The target is 30S ribosomal protein S13 from Burkholderiales.

Target sequence: MSMAATTKVVSDRELEIAFLGTNFGGADHRKLIEIGVLKKAAGHHCGHTLTRIMIGLKLIGTRGNVLKRGRELLGAAYHELMLNGG

Starting antibody Fv, with heavy (H:) and light (L:) chains each numbered sequentially: VH: EVQLVESGGGLVKPGGSLRLSCAASGFDDDYEYIHWVRQTPEKRLEWVATINLFINATYFPDSVKGRFTISRDNAKNSLYLQMNSLRAEDTAVYYCARSFEDDDNPGFVGLDVWGQGTTVTVSS VL: DIVMTQTPLSLSVTPGQPASISCKSSQRLVDDKDNNMLNWYLQKPGQSPQLLIYYASKRASGVPDRFSGSGSGTDFTLKISRVEAEDVGVYYCMQTLRASLTFGGGTKVEIK

Predicted structure:
Amino acid sequence: MSMAATTKVVSDRELEIAFLGTNFGGADHRKLIEIGVLKKAAGHHCGHTLTRIMIGLKLIGTRGNVLKRGRELLGAAYHELMLNGG
Amino acid sequence: EVQLVESGGGLVKPGGSLRLSCAASGFDDDYEYIHWVRQTPEKRLEWVATINLFINATYFPDSVKGRFTISRDNAKNSLYLQMNSLRAEDTAVYYCARSFEDDDNPGFVGLDVWGQGTTVTVSS
Amino acid sequence: DIVMTQTPLSLSVTPGQPASISCKSSQRLVDDKDNNMLNWYLQKPGQSPQLLIYYASKRASGVPDRFSGSGSGTDFTLKISRVEAEDVGVYYCMQTLRASLTFGGGTKVEIK
């Protein structure tokens, strides 16, 4: 069973391909997109490359607006937080 | 119509360099992956490079990493495969190919457009 | 790297008869969304490869329904229900589960 609820929205394979060849080699890619989409929803800045990765994953639009898939990812992340944080 | 046309193949001595071109036309999307796949004289197909055109990130197998690079000319809608330190085993027909995506797989589903290929011969 | 093994190396088929090609992978090709990330390609003489099948069983646009793909996990089969002269060439399987794409060794199909 997947440990991350957001895997049902963006698979581990999708993350591998989306981060292919980037400088994020040692980072937790799933955490990066979860935090990144949350930042964009709150109107905050994300790095140029991460923003383009999120656009390519169809999580945000080219103007930084959160798309349906991005809202689904935030919903899954929030639901997992509520289950774990009590 | 989406088309890919390779060029730049030829005969080169071991240790030499060659630059291949992949000219793309008819693409509707801003977010695509382009791959280089080569076919050896024994007819084996081998992947040798990928570029994510949206972020310009590149990826290579260990066999060519450090020797091959991809560059891009946005004005001409062309990709270049720079091949350095060529070896006899790099002899092949080089294809560029586009992968397609769907809702389940924004990255790779399959290679739906292939160019005609350009022949590279590395021989002393 | 994921190793892709095709059998047989070649087939000689009487026109109108069926053909079957096997592809086995060293790892399961199922992604987190239950898609089998396996393609089949045909390279006709003098041409570049063309996509026939993706997701192990889905025909690409314009591919005749005499081509069918099946299998899951590590074992995959391409079937041609009635081989025609235009089906001559080399068939390759390829996995796209990983970005490091790997192909099978090819199966040459000829008309007897």

All structures and binding effects here are computed predictions, not measurements.

## Trial 1: Adding a methyl group

How does H:Gly107Ala compare in affinity with the starting design, our first baseline? It is predicted to outperform it. Glycine, in CDR-H3, only grazes target Ile17, whereas alanine rests against it. The added methyl group probably covers more of that hydrophobic side chain. The change joins the baseline.

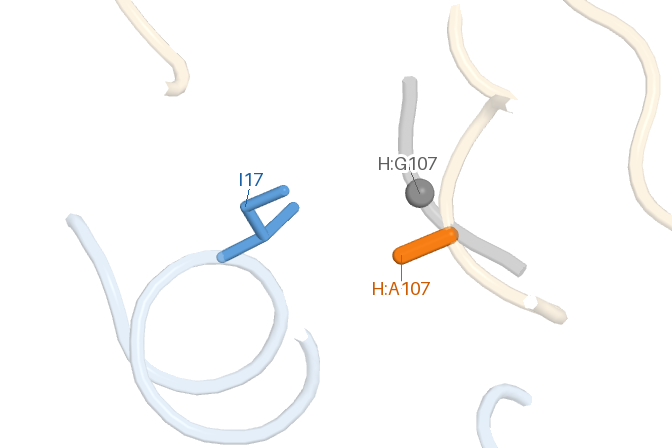
H:Gly107Ala beside target Ile17, with the old side chain gray, the new one orange and target residues blue. Dashes in these pictures mark polar contacts in a single prediction; only those that persist from model to model count as bonds in the text.

## Trial 2: Two glycines in CDR-H1

Should we avoid H:Asp30Gly/H:Tyr33Gly? Yes, predicted binding drops. H:Asp30 only brushes target Arg52, but H:Tyr33 lies against target Ile17. Neither glycine holds a contact, and H:Phe108 also loses its packing against that isoleucine. Removing the ring is the likelier cause, though this trial cannot separate the changes.

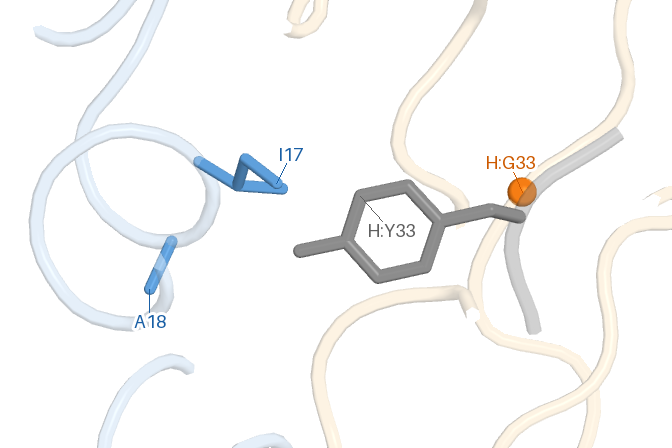
H:Tyr33Gly with target Ile17 and Ala18.

## Trial 3: Leucine for tyrosine

Would H:Tyr33Leu lose grip on the target? Yes, its modelled grip loosens. Leucine is hydrophobic too, but hardly reaches target Ile17. H:Phe54 shifts its contacts, L:Ala99 gains one with target Leu20, and H:Glu101 loses its salt bridge to target Lys58. Together with the glycine variant, this suggests that tyrosine's reach and flat face matter.

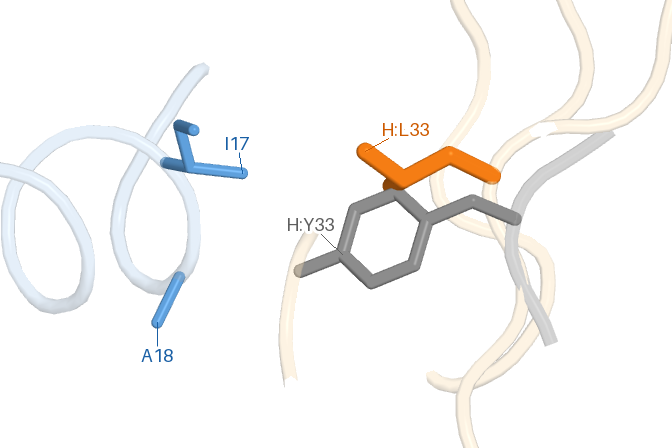
H:Tyr33Leu with target Ile17 and Ala18.

## Trial 4: A ring and a charge reversal

Is H:Pro106Tyr/L:Asp32Arg bad news for binding? Yes, predicted binding suffers badly. In the baseline, H:Pro106 of CDR-H3 nestles among target Glu14, Leu57, Lys58 and Arg69. L:Asp32 of CDR-L1 meets target Thr7, Ser11 and Asp12, hydrogen-bonding to the last one's backbone despite their like charges.

Arginine might seem a better partner there, but the variant cannot be placed reliably on the target. Either larger side chain could crowd its site.

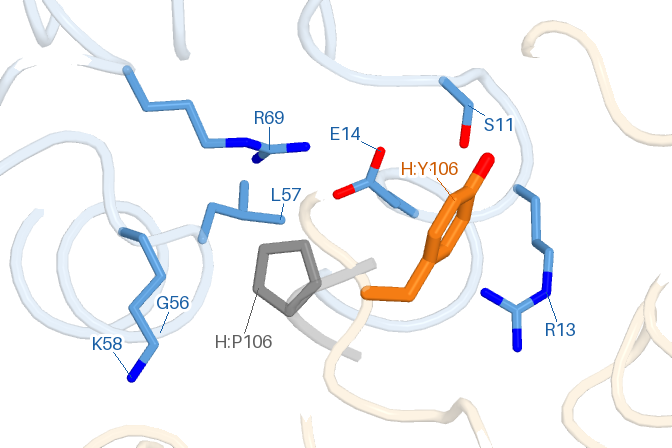
H:Pro106Tyr overlaid on the baseline pose, near target Glu14, Leu57, Lys58 and Arg69.

## Trial 5: An acid in CDR-H3

Does H:Phe108Glu give better affinity than the baseline? No, its predicted affinity is far poorer. Phenylalanine presses against target Ile17 while its backbone hydrogen-bonds to target Arg13. With glutamate, no dependable binding arrangement emerges. A charge is presumably costly to bury against isoleucine, even with an arginine nearby.

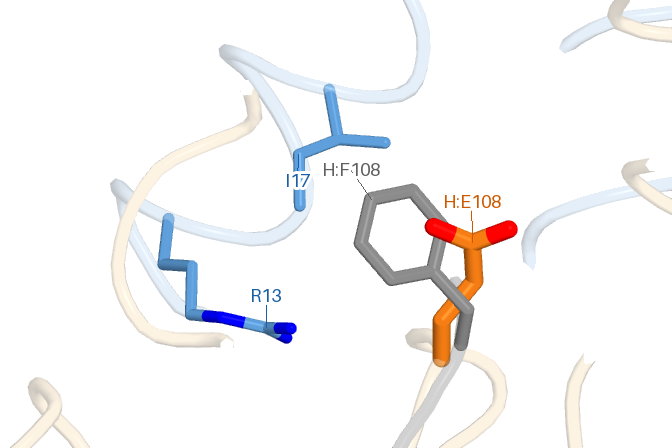
H:Phe108Glu overlaid on the baseline pose, with target Arg13 and Ile17.

## Trial 6: An acid in CDR-H2

If the binder carried H:Phe54Asp, would binding get stronger? No, it is expected to weaken sharply. Phenylalanine touches target Gly56 and makes a backbone hydrogen bond to target Arg52. Aspartate trades these for packing and a salt bridge with that arginine, while H:Ile55 loses contact with target Ile53. The new charge pair apparently cannot repay those losses.

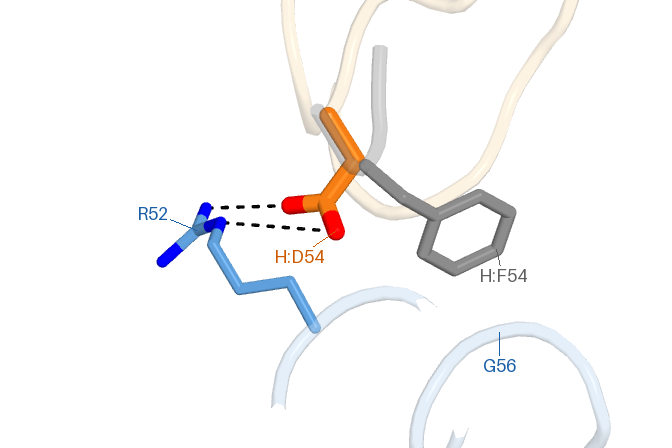
H:Phe54Asp with target Arg52 and Gly56.

## Trial 7: Two light-chain loops

How does L:Met37Trp/L:Thr96Ile measure up to the baseline? It comes out ahead in predicted affinity. In CDR-L1, tryptophan leans on target Arg13, as methionine does. In CDR-L3, isoleucine keeps threonine's backbone hydrogen bond to the same arginine. Elsewhere, H:Phe54 gains contact with target Ile55.

A broad aromatic ring may suit arginine's flat, positive end, but neither change is tested alone. Both enter the baseline.

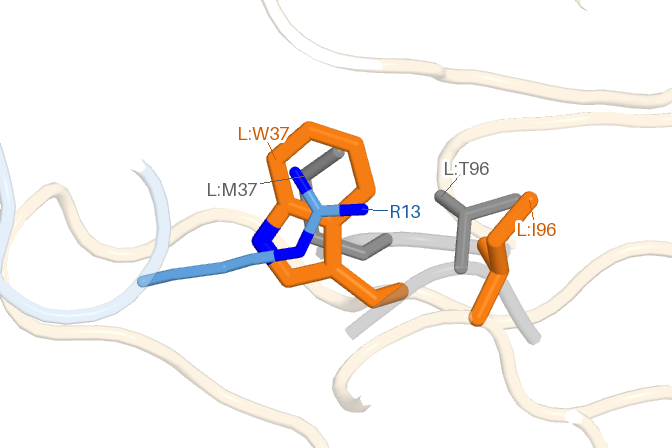
L:Met37Trp/L:Thr96Ile with target Arg13.

## Trial 8: Polar residues for aromatics

Is H:Phe108Asp/L:Trp37Gln a pair to avoid? Yes, computed binding falls steeply. It removes rings that cover target Ile17 and Arg13, respectively, and the variant's placement is too uncertain to assign new contacts. Given the glutamate result, the acid at H:108 could be enough, so glutamine's effect remains unknown.

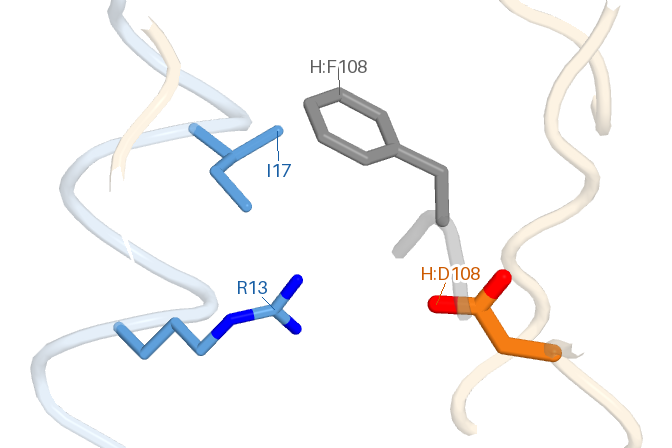
H:Phe108Asp overlaid on the baseline pose, with target Arg13 and Ile17.

## Trial 9: Exchanging positive residues

Would L:Arg98Lys loosen the binder's grip? No, its predicted grip stays about the same. This CDR-L3 arginine both lies against target Glu16 and forms a salt bridge with it. Lysine keeps only the bridge, suggesting that charge matters more than shape here. The baseline retains arginine.

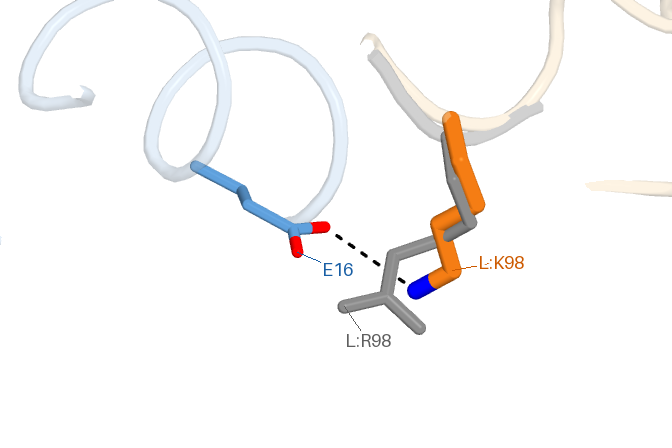
L:Arg98Lys with target Glu16.

## Trial 10: From acid to amide

Does L:Asp31Asn spell trouble for binding? No, the prediction is neutral. Either residue in this CDR-L1 position merely skims target Ser11 and Arg13, which may be why the charge matters little. H:Tyr31 picks up contacts with target Ile55 and Thr62 without evident benefit, and the aspartate stays.

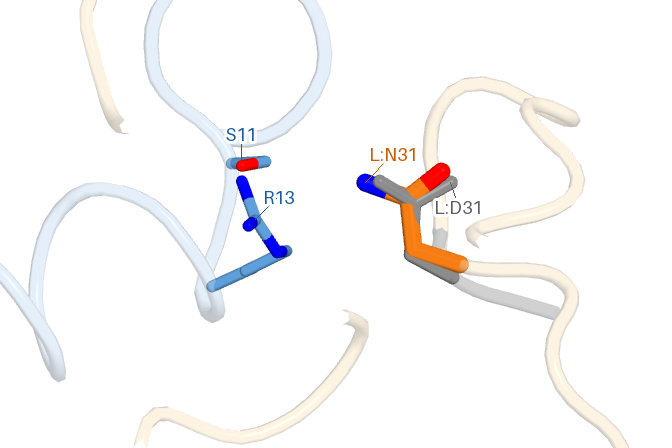
L:Asp31Asn with target Ser11 and Arg13.

## Trial 11: Charge and size in CDR-H2

Does H:Asn52Asp/H:Phe54Trp improve on the baseline's affinity? No, modelled affinity is much poorer. Aspartate loses asparagine's faint contact with target Ala18. Tryptophan preserves the backbone bond to target Arg52 and the contact with target Ile55, and adds packing and another hydrogen bond to that arginine.

These contacts do not explain the drop. The new charge, the larger ring or both could be responsible.

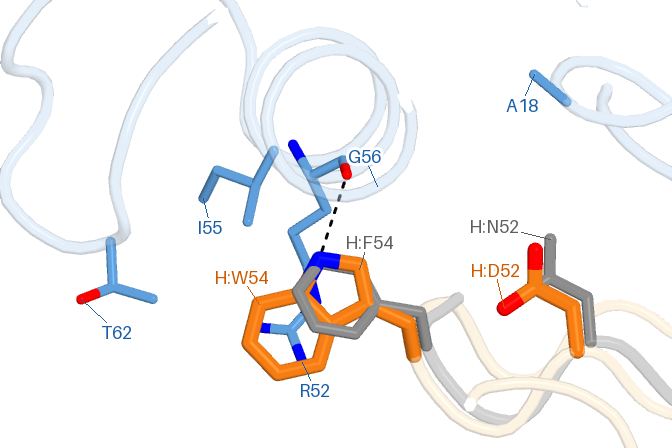
H:Asn52Asp/H:Phe54Trp with target Ala18, Arg52 and Ile55.

## Trial 12: Leucine for phenylalanine

Would binding strengthen with H:Phe54Leu? Yes, it is predicted to get stronger. Leucine keeps the backbone hydrogen bond to target Arg52 but gives up the contact with target Ile55, so contacts alone do not account for the gain. A preference for a moderately sized, uncharged side chain would fit all the variants at this position. Leucine is carried forward.

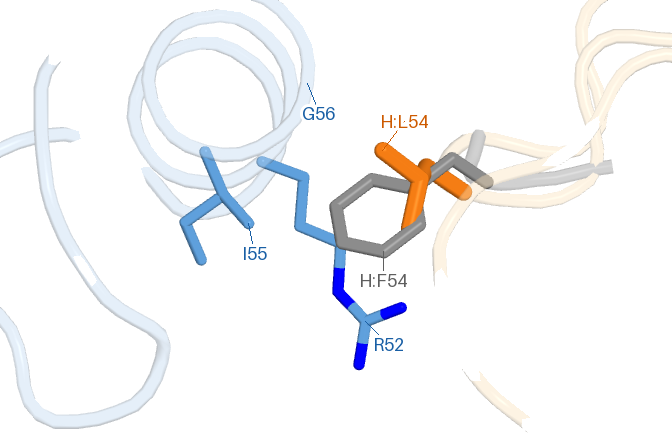
H:Phe54Leu with target Arg52, Ile55 and Gly56.

## Trial 13: Threonine in CDR-H3

Where does H:Asp102Thr stand against the baseline? Its predicted affinity matches closely. Neither residue makes lasting contact with the target, which probably explains the tolerance, although H:Pro106 loses its contact with target Glu14. The change is not kept.

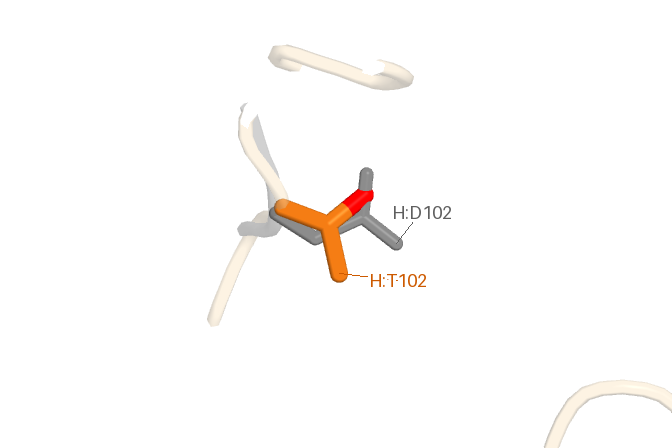
H:Asp102Thr, with no target residue near enough to draw.

## Trial 14: A shorter acid and a lysine

Should we steer clear of H:Glu101Asp/H:Phe108Lys? Yes, predicted binding drops greatly. H:Glu101 only brushes target Gly56 and Lys58, while H:Phe108 engages target Arg13 and Ile17. The variant finds no convincing position on the target. The shorter acid may contribute, but every variant with a charge at H:108, of either sign, fares badly, which points to a need for hydrophobic packing.

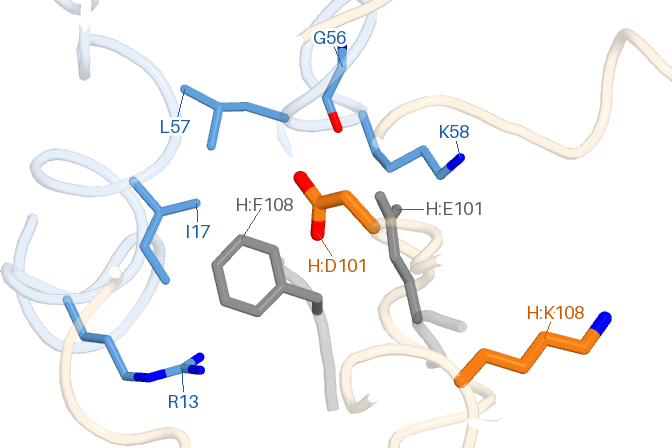
H:Glu101Asp/H:Phe108Lys overlaid on the baseline pose, with target Arg13, Ile17, Gly56 and Lys58.

## Trial 15: Returning to glycine

Would H:Ala107Gly cost the binder its grip? No, the modelled grip is about the same. Alanine sits against target Glu14 and Ile17, while glycine just grazes the latter. H:Pro106 also loses target Glu14, but L:Ala99 gains target Leu20, perhaps compensating. Alanine stays, though its earlier advantage seems to depend on the surrounding design.

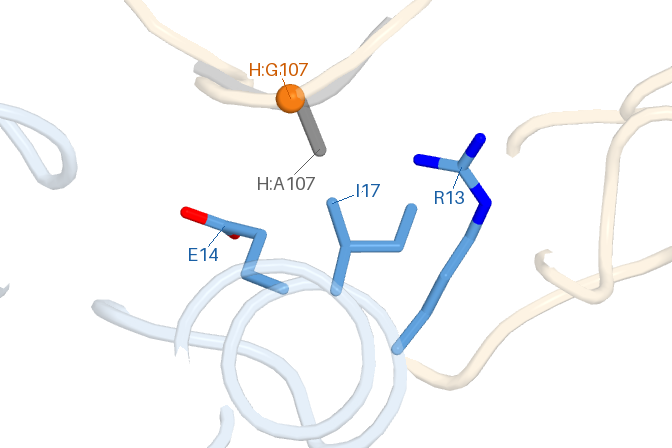
H:Ala107Gly with target Arg13, Glu14 and Ile17.

## What does this target want?

The best design carries H:Phe54Leu/H:Gly107Ala/L:Met37Trp/L:Thr96Ile. It is predicted to bind far better than the start, with moderate confidence in its modelled interface.

Final sequence: VH: EVQLVESGGGLVKPGGSLRLSCAASGFDDDYEYIHWVRQTPEKRLEWVATINLLINATYFPDSVKGRFTISRDNAKNSLYLQMNSLRAEDTAVYYCARSFEDDDNPAFVGLDVWGQGTTVTVSS VL: DIVMTQTPLSLSVTPGQPASISCKSSQRLVDDKDNNWLNWYLQKPGQSPQLLIYYASKRASGVPDRFSGSGSGTDFTLKISRVEAEDVGVYYCMQILRASLTFGGGTKVEIK

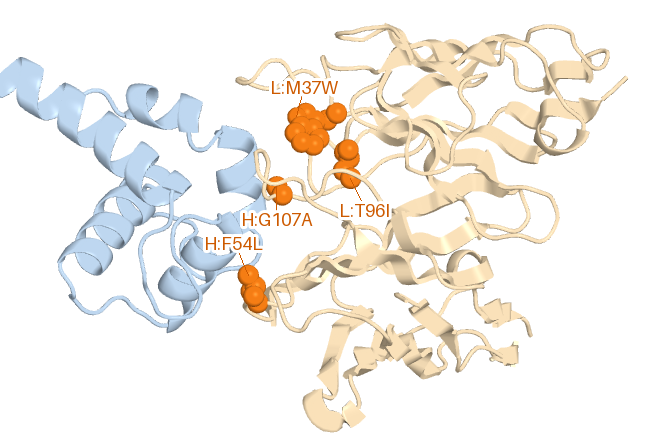
The final complex, with the target pale blue, the binder pale orange and side chains that differ from the start as orange spheres.

The predictions favor hydrophobic cover for target Ile17, from aromatic rings at H:33 and H:108 with a small residue at H:107. Around target Arg13, they favor L:Trp37 and L:Ile96 as a pair, with backbone hydrogen bonds from H:108, L:96 and L:97. Beside target Arg52, leucine does best of the residues tried at H:54. Opposite target Glu16, either arginine or lysine serves at L:98.

They argue against a charge at H:108, aspartate at H:54 and a smaller side chain at H:33. They also disfavor the pairs H:Pro106Tyr/L:Asp32Arg and H:Asn52Asp/H:Phe54Trp. Above all, they favor keeping well-fitted nonpolar side chains over trading them for charges, even where a target arginine lies within reach.